Target, a flavodoxin domain-containing protein from the Terrabacteria group: MKTLVAYSTKSGASRLCAEHLAERLPAATLADLSCDQPDPTGFDAVVVGSGVRMGKFYKPALRFLSANEQALSSTPLILFTCNAYPDTFDKALRDNVPQSLLGHARCALSLGGLPPFRKVPFSEWANTKAIDHLCAELRELEP

Starting design, a 65-residue minibinder: MNYRLLLKVFDPDSGYLWIFLRNLRTDNVVVVVYQKIGEDRFRYAVSVEGEAAYKTYEDFKEDLQ

Computed backbone of the complex, before any changes:
């Protein structure tokens, strides 16, 4: 099973979460949406992640979701956000993800947020239980 | 005062209060970050001056547009 793990980040949190997830998958391709334009039609599953700031996903993630809405609607889709306050997560999804994709996604989870300008071990800020859940969802797609 | 306020914004997705200043002596951008710890309570978290502060300031301006 080939999985695309596409992410958009400013603090590095979404990149670290994406890398951690990809290392646990058998055939993952990482794509930084700020500098790549991956084609989701070549993959069996797609993971899209973004940081959230001021209620908004970062523009590269928004552009990717919009430009590929039809293709992503035809492929198993998993979403994640990186935001330190999970209370705003549901609103962030509704405000940023096309309704067709949000209704299609197998799951969407908040993975935590990296404190700014500080070196903090991954386990201290990342929601590792949520990452384990994403991995489990992707494994259920294996034949 | 040796600082000019550029932008002050609370980000509800992280709970951080971001204060961007221009240091009028160095002409650098400074960012000061506070963490919300209660209804009306904030705790100093970190401050940075220079390129990283400038890049972060530009990112926030882009995000607010």
């Amino acid at each position: 099973m080939k999985t695309l793990v596409a992410y958009s980040t400013k603090s590095g949190a979404s990149r670290l979460c994406a890398e951690h997830l990809a290392e646990r998958l058998p055939a993952a391709t990482l794509a930084d949406l700020s500098c790549d334009q991956p084609d989701p039609t070549g993959f069996d599953a797609v993971v899209v992640g973004s940081g959230v700031r001021m209620g908004k996903f970062y523009k590269p993630a928004l552009r990717f979701l919009s430009a590929n809405e039809q293709a992503l609607s035809s492929t198993p889709l998993i979403l994640f956000t990186c935001n330190a306050y999970p209370d705003t997560f549901d609103k962030a999804l509704r405000d940023n993800v096309p309704q067709s994709l949000l209704g299609h996604a197998r799951c969407a989870l908040s993975l935590g947020g990296l404190p700014p300008f500080r070196k903090v071990p991954f386990s201290e800020w990342a929601n590792t239980k949520a990452i384990d859940h994403l991995c489990a969802e992707l494994r259920e797609l294996e034949p | 005062m040796n600082y000019r306020l550029l932008l002050k914004v609370f980000d509800p997705d992280s709970g951080y209060l971001w204060i961007f200043l221009r240091n009028l002596r160095t002409d650098n951008v400074v960012v000061v970050v506070y963490q919300k710890i209660g209804e009306d309570r904030f705790r100093y978290a970190v401050s940075v001056e220079g390129e990283a502060a400038y890049k972060t300031y530009e990112d926030f301006k882009e995000d607010l547009q």

The site is mostly loops. The binder's Val9, Asp11, Pro12 and Asp13 gather around target Met54, with Asp13 also reaching Ala84, Tyr85 and Thr88. The binder's sheet covers target Pro116 and Phe117, while its helix faces target Lys10 and Arg53. All structures and binding changes here come from prediction, not measurement.

## Variant 1

F10H, D13L, D59S and Q65H together rank lower than the start, which remains the running best. The binder's Asp13 hydrogen-bonds to target Thr88 and the backbone of Met54 and Gly55. Leucine has no polar side chain to offer there, a plausible cost, although the new pose is too uncertain to inspect.

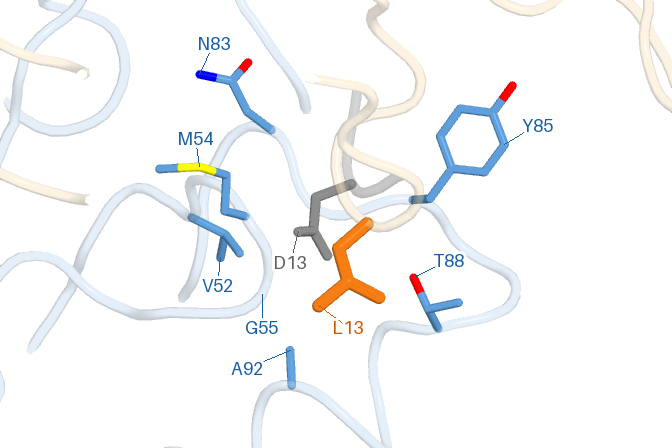
D13L beside target Met54, Gly55 and Thr88, with the old side chain gray, the new one orange and target residues blue. Here and below, any dashes link polar atoms that lie close in one sampled model; a bond that most other predictions lack is treated as absent in the text.

## Variant 2

The set V9D, D11N, A52V and F60Y is predicted to diminish binding. No reliable pose emerges. Binder Val9 normally rests on target Met54, so aspartate may put a charge where a nonpolar surface is needed.

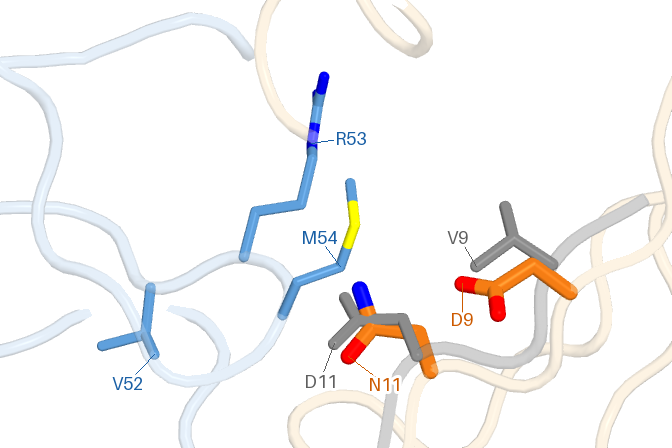
D11N and V9D near target Val52, Arg53 and Met54.

## Variant 3

With D11M, P12M, D13I and K36W, expected affinity drops sharply. The placement is uncertain, but both binder aspartates that hydrogen-bond to the target's Met54 backbone become hydrophobic, probably leaving it short of partners.

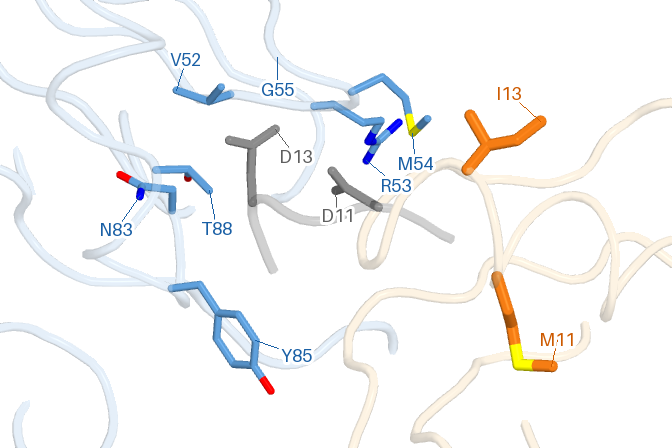
D13I and D11M, overlaid on the earlier pose, near target Arg53, Met54 and Gly55.

## Variant 4

F10Y, D13S, Y16M and E62D leave the ranking about level, and are not kept. Binder Ser13 preserves the hydrogen bonds to the backbone of target Met54 and Gly55, though not those to Ala84 and Thr88. Binder Met16 only grazes target Pro116, while Ser14 gains a backbone bond to target Tyr85. A small polar residue seems adequate at position 13.

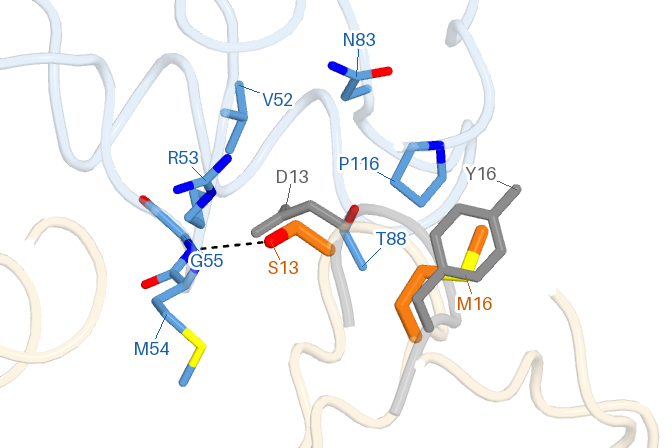
D13S and Y16M with target Met54, Gly55, Thr88 and Pro116.

## Variant 5

Combining D11Y, S14G, T56I and D63S is predicted to diminish binding greatly. The model cannot place this binder confidently. Losing Asp63's salt bridges to target Lys10 and Arg53 could contribute, as could a bulky ring replacing binder Asp11.

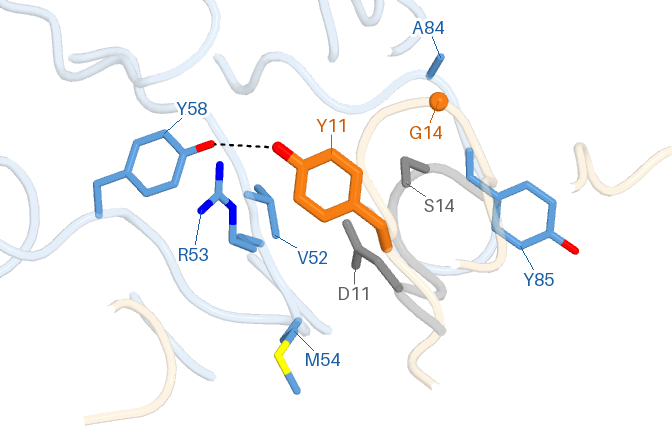
D11Y and S14G near target Arg53, Met54, Ala84 and Tyr85.

## Variant 6

D11Y, P12L, D13H and D63W rank far lower, with no dependable pose. Three binder aspartates give way to rings, which likely disrupts both the hydrogen bonding around target Met54 and the charge pairing with Lys10 and Arg53.

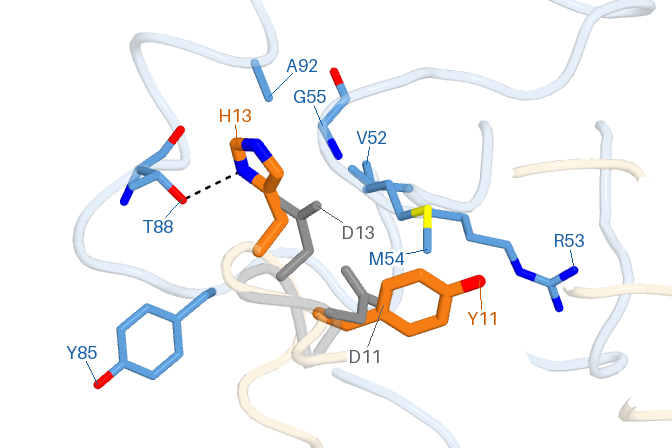
D13H and D11Y near target Arg53, Met54, Gly55 and Thr88.

## Variant 7

F10Y, D11N, P12S and E62Q are expected to reduce affinity. Binder Asn11 still bonds to the target's Met54 backbone but no longer lies against Arg53. Binder Ser12 gives up proline's contact with Met54, and Asp13 loses its bonds to target Ala84 and Thr88. Replacing proline may loosen this turn.

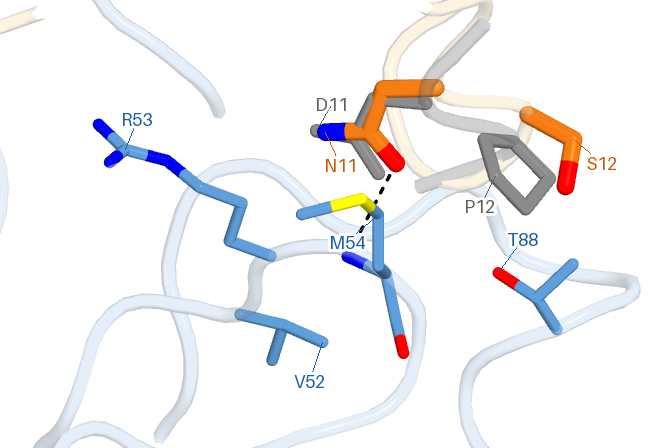
D11N and P12S beside target Arg53, Met54 and Thr88.

## Variant 8

A variant carrying D11N, V48I and A52S ranks lower. Binder Ile48 meets target Phe117 as valine does, while Ser52 loses alanine's light touch on it. Binder Asn11 again keeps target Met54 and loses Arg53. The repeat suggests that negative charge helps here, though the mutation is never tested alone.

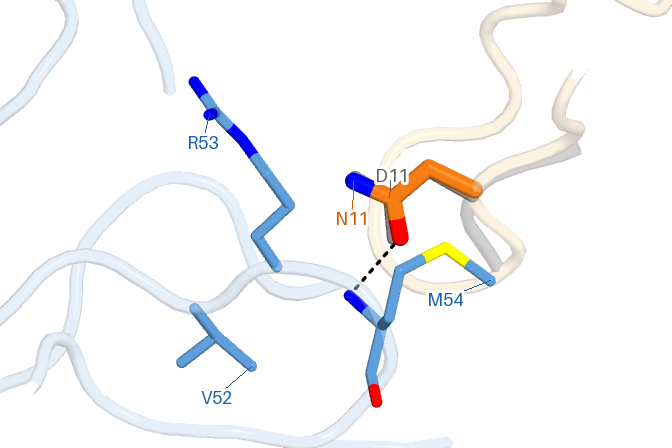
D11N beside target Val52, Arg53 and Met54.

## Variant 9

Predicted binding diminishes with D11A, E62D, L64I and Q65L. The pose is unresolved, but alanine cannot supply binder Asp11's charge or side-chain hydrogen bonding. Reshaping binder Leu64, which rests on target Met54, may also matter.

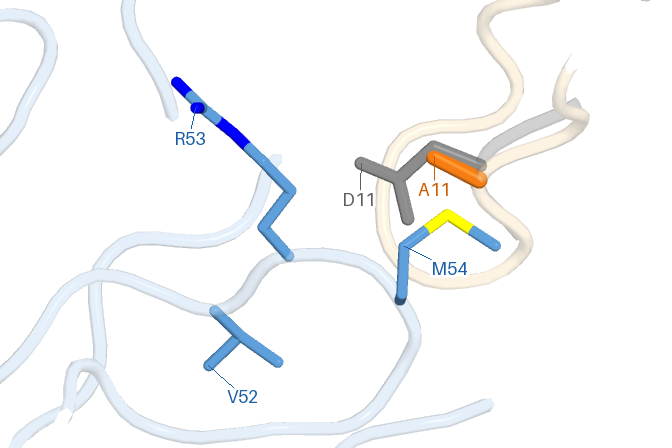
D11A near target Val52, Arg53 and Met54.

## Variant 10

A52E, T56S and D59E make little difference to predicted binding, so the start stays the running best. The longer binder Glu59 keeps its contact with target Lys10 and forms a salt bridge to Arg53, but binder Asp63 loses its own bridge to that arginine. Binder Ser56 eases away from target Phe117, which Glu52 only brushes. Gains and losses may cancel.

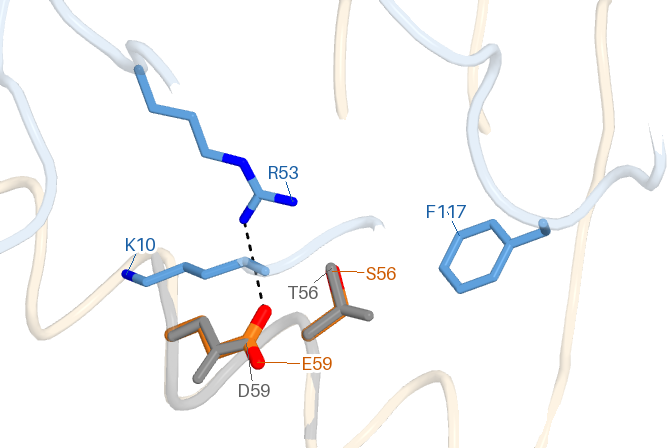
D59E and T56S with target Lys10, Arg53 and Phe117.

## Variant 11

D11I, D13F, G15T and Y16G are expected to reduce affinity severely. No trustworthy pose is available. Hydrophobic residues again replace binder Asp11 and Asp13, and glycine removes the Tyr16 ring that covers target Pro116; either could be costly.

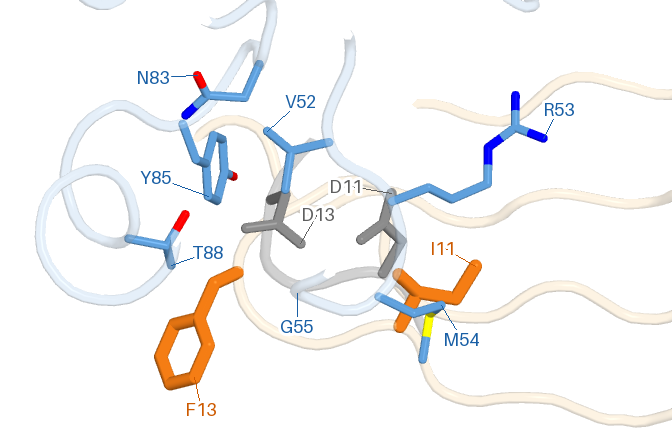
D13F and D11I, overlaid on the earlier pose, near target Arg53, Met54 and Gly55.

## Variant 12

With D13N, V33L and K36R, the rank is essentially unchanged, and nothing carries forward. Binder Asn13 reproduces all of aspartate's contacts, suggesting that hydrogen bonding matters more than charge here. Binder Leu33 settles onto target Pro116 and Phe117, but binder Val46 loses Phe117.

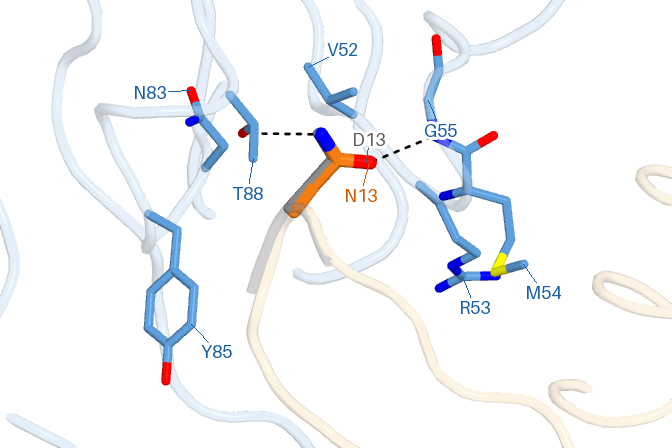
D13N among target Val52, Met54, Gly55, Tyr85 and Thr88.

## Variant 13

F10M, P12M, F60G and D63W rank lower, and the binder's position is uncertain. Target Arg53 stands to lose both the packing of binder Phe60 and the opposite charge of Asp63. Glycine may also destabilize the helix.

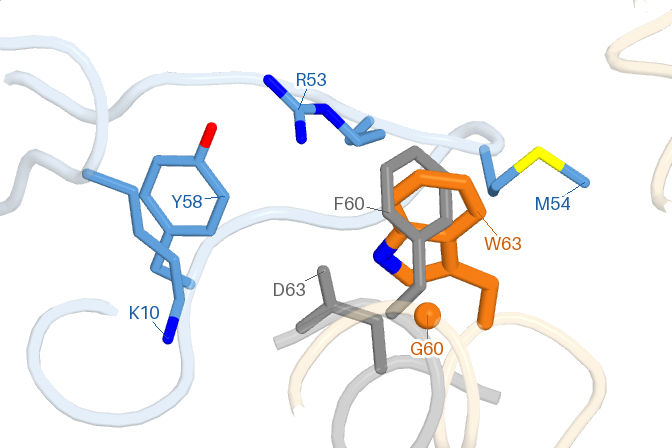
D63W and F60G near target Lys10, Arg53 and Met54.

## Variant 14

Together, S14L, W18A, V33M and T56M are predicted to diminish binding. Binder Leu14 reaches target Asn83 and Gly113 through Pro115, and both new methionines contact target Pro116 and Phe117. However, binder Ala18 abandons that pair, Val31 leaves Phe117, and Asp11 loses its bond to the target's Met54 backbone. The added packing apparently fails to compensate.

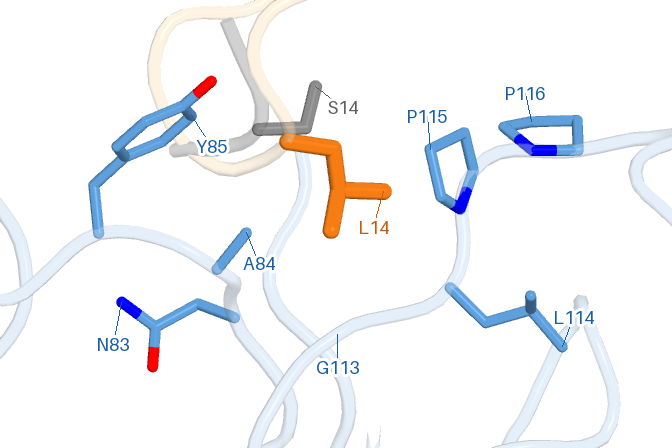
S14L beside target Asn83, Gly113, Leu114 and Pro115.

## Variant 15

D27N, A45S, T56S and D59E are predicted to boost binding, and this becomes the running best. Binder Glu59 bridges to target Arg53 as in variant 10, but this time Asp63 keeps its bridge too. Binder Val33 gains target Phe117, and Phe60 gains Met54. Binder Ser56 and Ser45 merely skim target Phe117 and Arg118, respectively, and Asn27 makes no lasting contact. Two acids on one arginine may help, but no mutation is isolated.

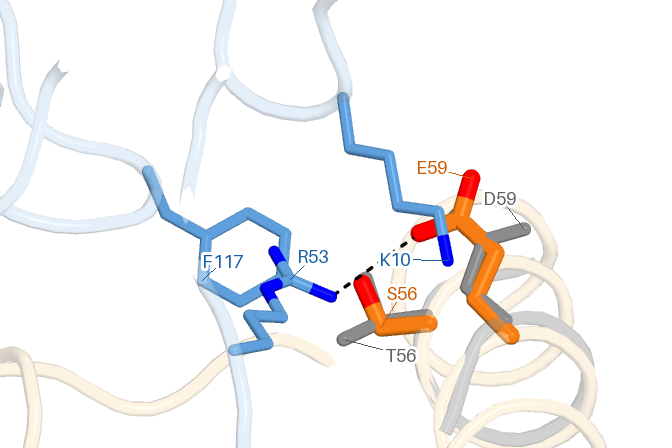
D59E and T56S with target Lys10, Arg53 and Phe117.

## Variant 16

Adding W18H, D40G and S47A ranks higher again, giving a new running best. Binder His18 only grazes target Pro116, where tryptophan covers both it and Phe117; Gly40 and Ala47 have no stable target contacts. Binder Val33 now meets target Pro116, Ser56 meets Phe117 and Asp63 meets Met54. Meanwhile, binder Pro12 and Leu64 leave Met54, and Asp63 loses its bridge to target Lys10. These exchanges do not clearly explain the gain.

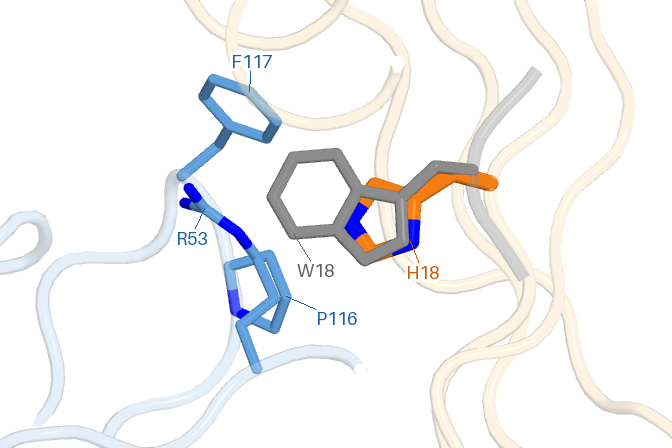
W18H near target Arg53, Pro116 and Phe117.

## Variant 17

N2S, V30A, A52E and S56K rank far lower than the running best. Binder Ser2 and Ala30 stay clear of the target, while Glu52 and Lys56 both lie against target Phe117. The new lysine also brings positive charge close to target Arg53, and binder Asp63 loses a backbone hydrogen bond to target Lys56. Repulsion is a likely cause, although charged residues against the phenylalanine may contribute.

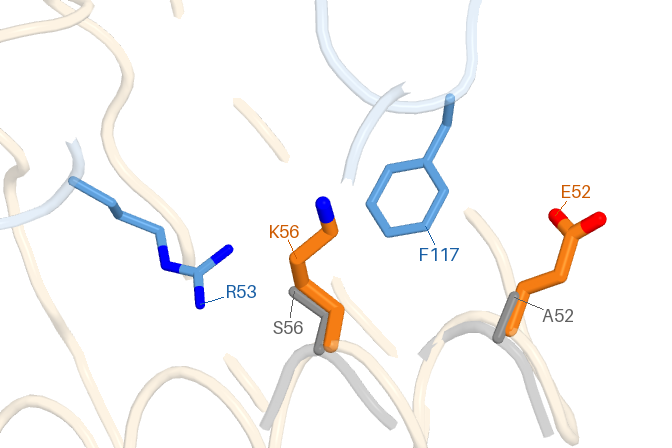
S56K and A52E beside target Arg53 and Phe117.

## The resulting design

Variant 16 is the best overall, ranking far higher than the start with a confidently predicted interface. It carries W18H, D27N, D40G, A45S, S47A, T56S and D59E.

Final sequence: MNYRLLLKVFDPDSGYLHIFLRNLRTNNVVVVVYQKIGEGRFRYSVAVEGEAAYKSYEEFKEDLQ

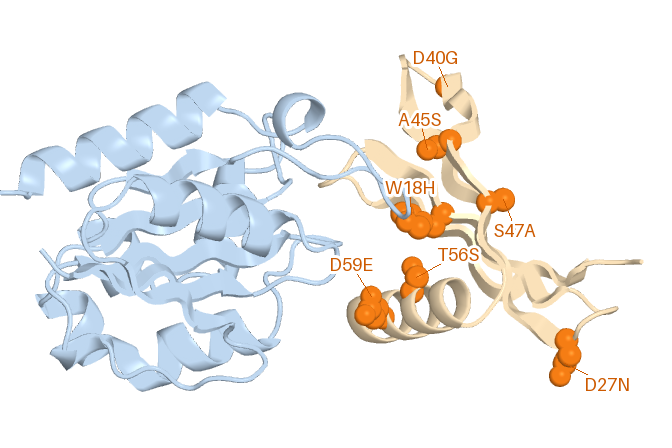
The final complex, with the target pale blue, the binder pale orange and side chains that differ from the start as orange spheres.

## What this target wants

The predictions favor compact polar residues against the backbone of target Met54 and Gly55. Keep binder Asp11, since every variant replacing it ranks lower, albeit always alongside other mutations. Binder position 13 accommodates aspartate, asparagine or serine, whereas variants with hydrophobic or ring-bearing residues there fare poorly.

They also favor acids on the binder's helix: Glu59 pairs with target Lys10 and Arg53, Asp63 with Arg53, and Glu62 with target Lys59. Avoid positive charge near Arg53, particularly at binder position 56, where the best design has a small serine.

Finally, the favored designs keep nonpolar cover. Binder Val9 and Phe60 rest on target Met54, Tyr16 on Pro115 and Pro116, and Val31, Val33, Val46 and Val48 around Phe117. Tryptophan at binder position 18 appears dispensable, and extra hydrophobic contact is not expected to make up for lost hydrogen bonds around target Met54.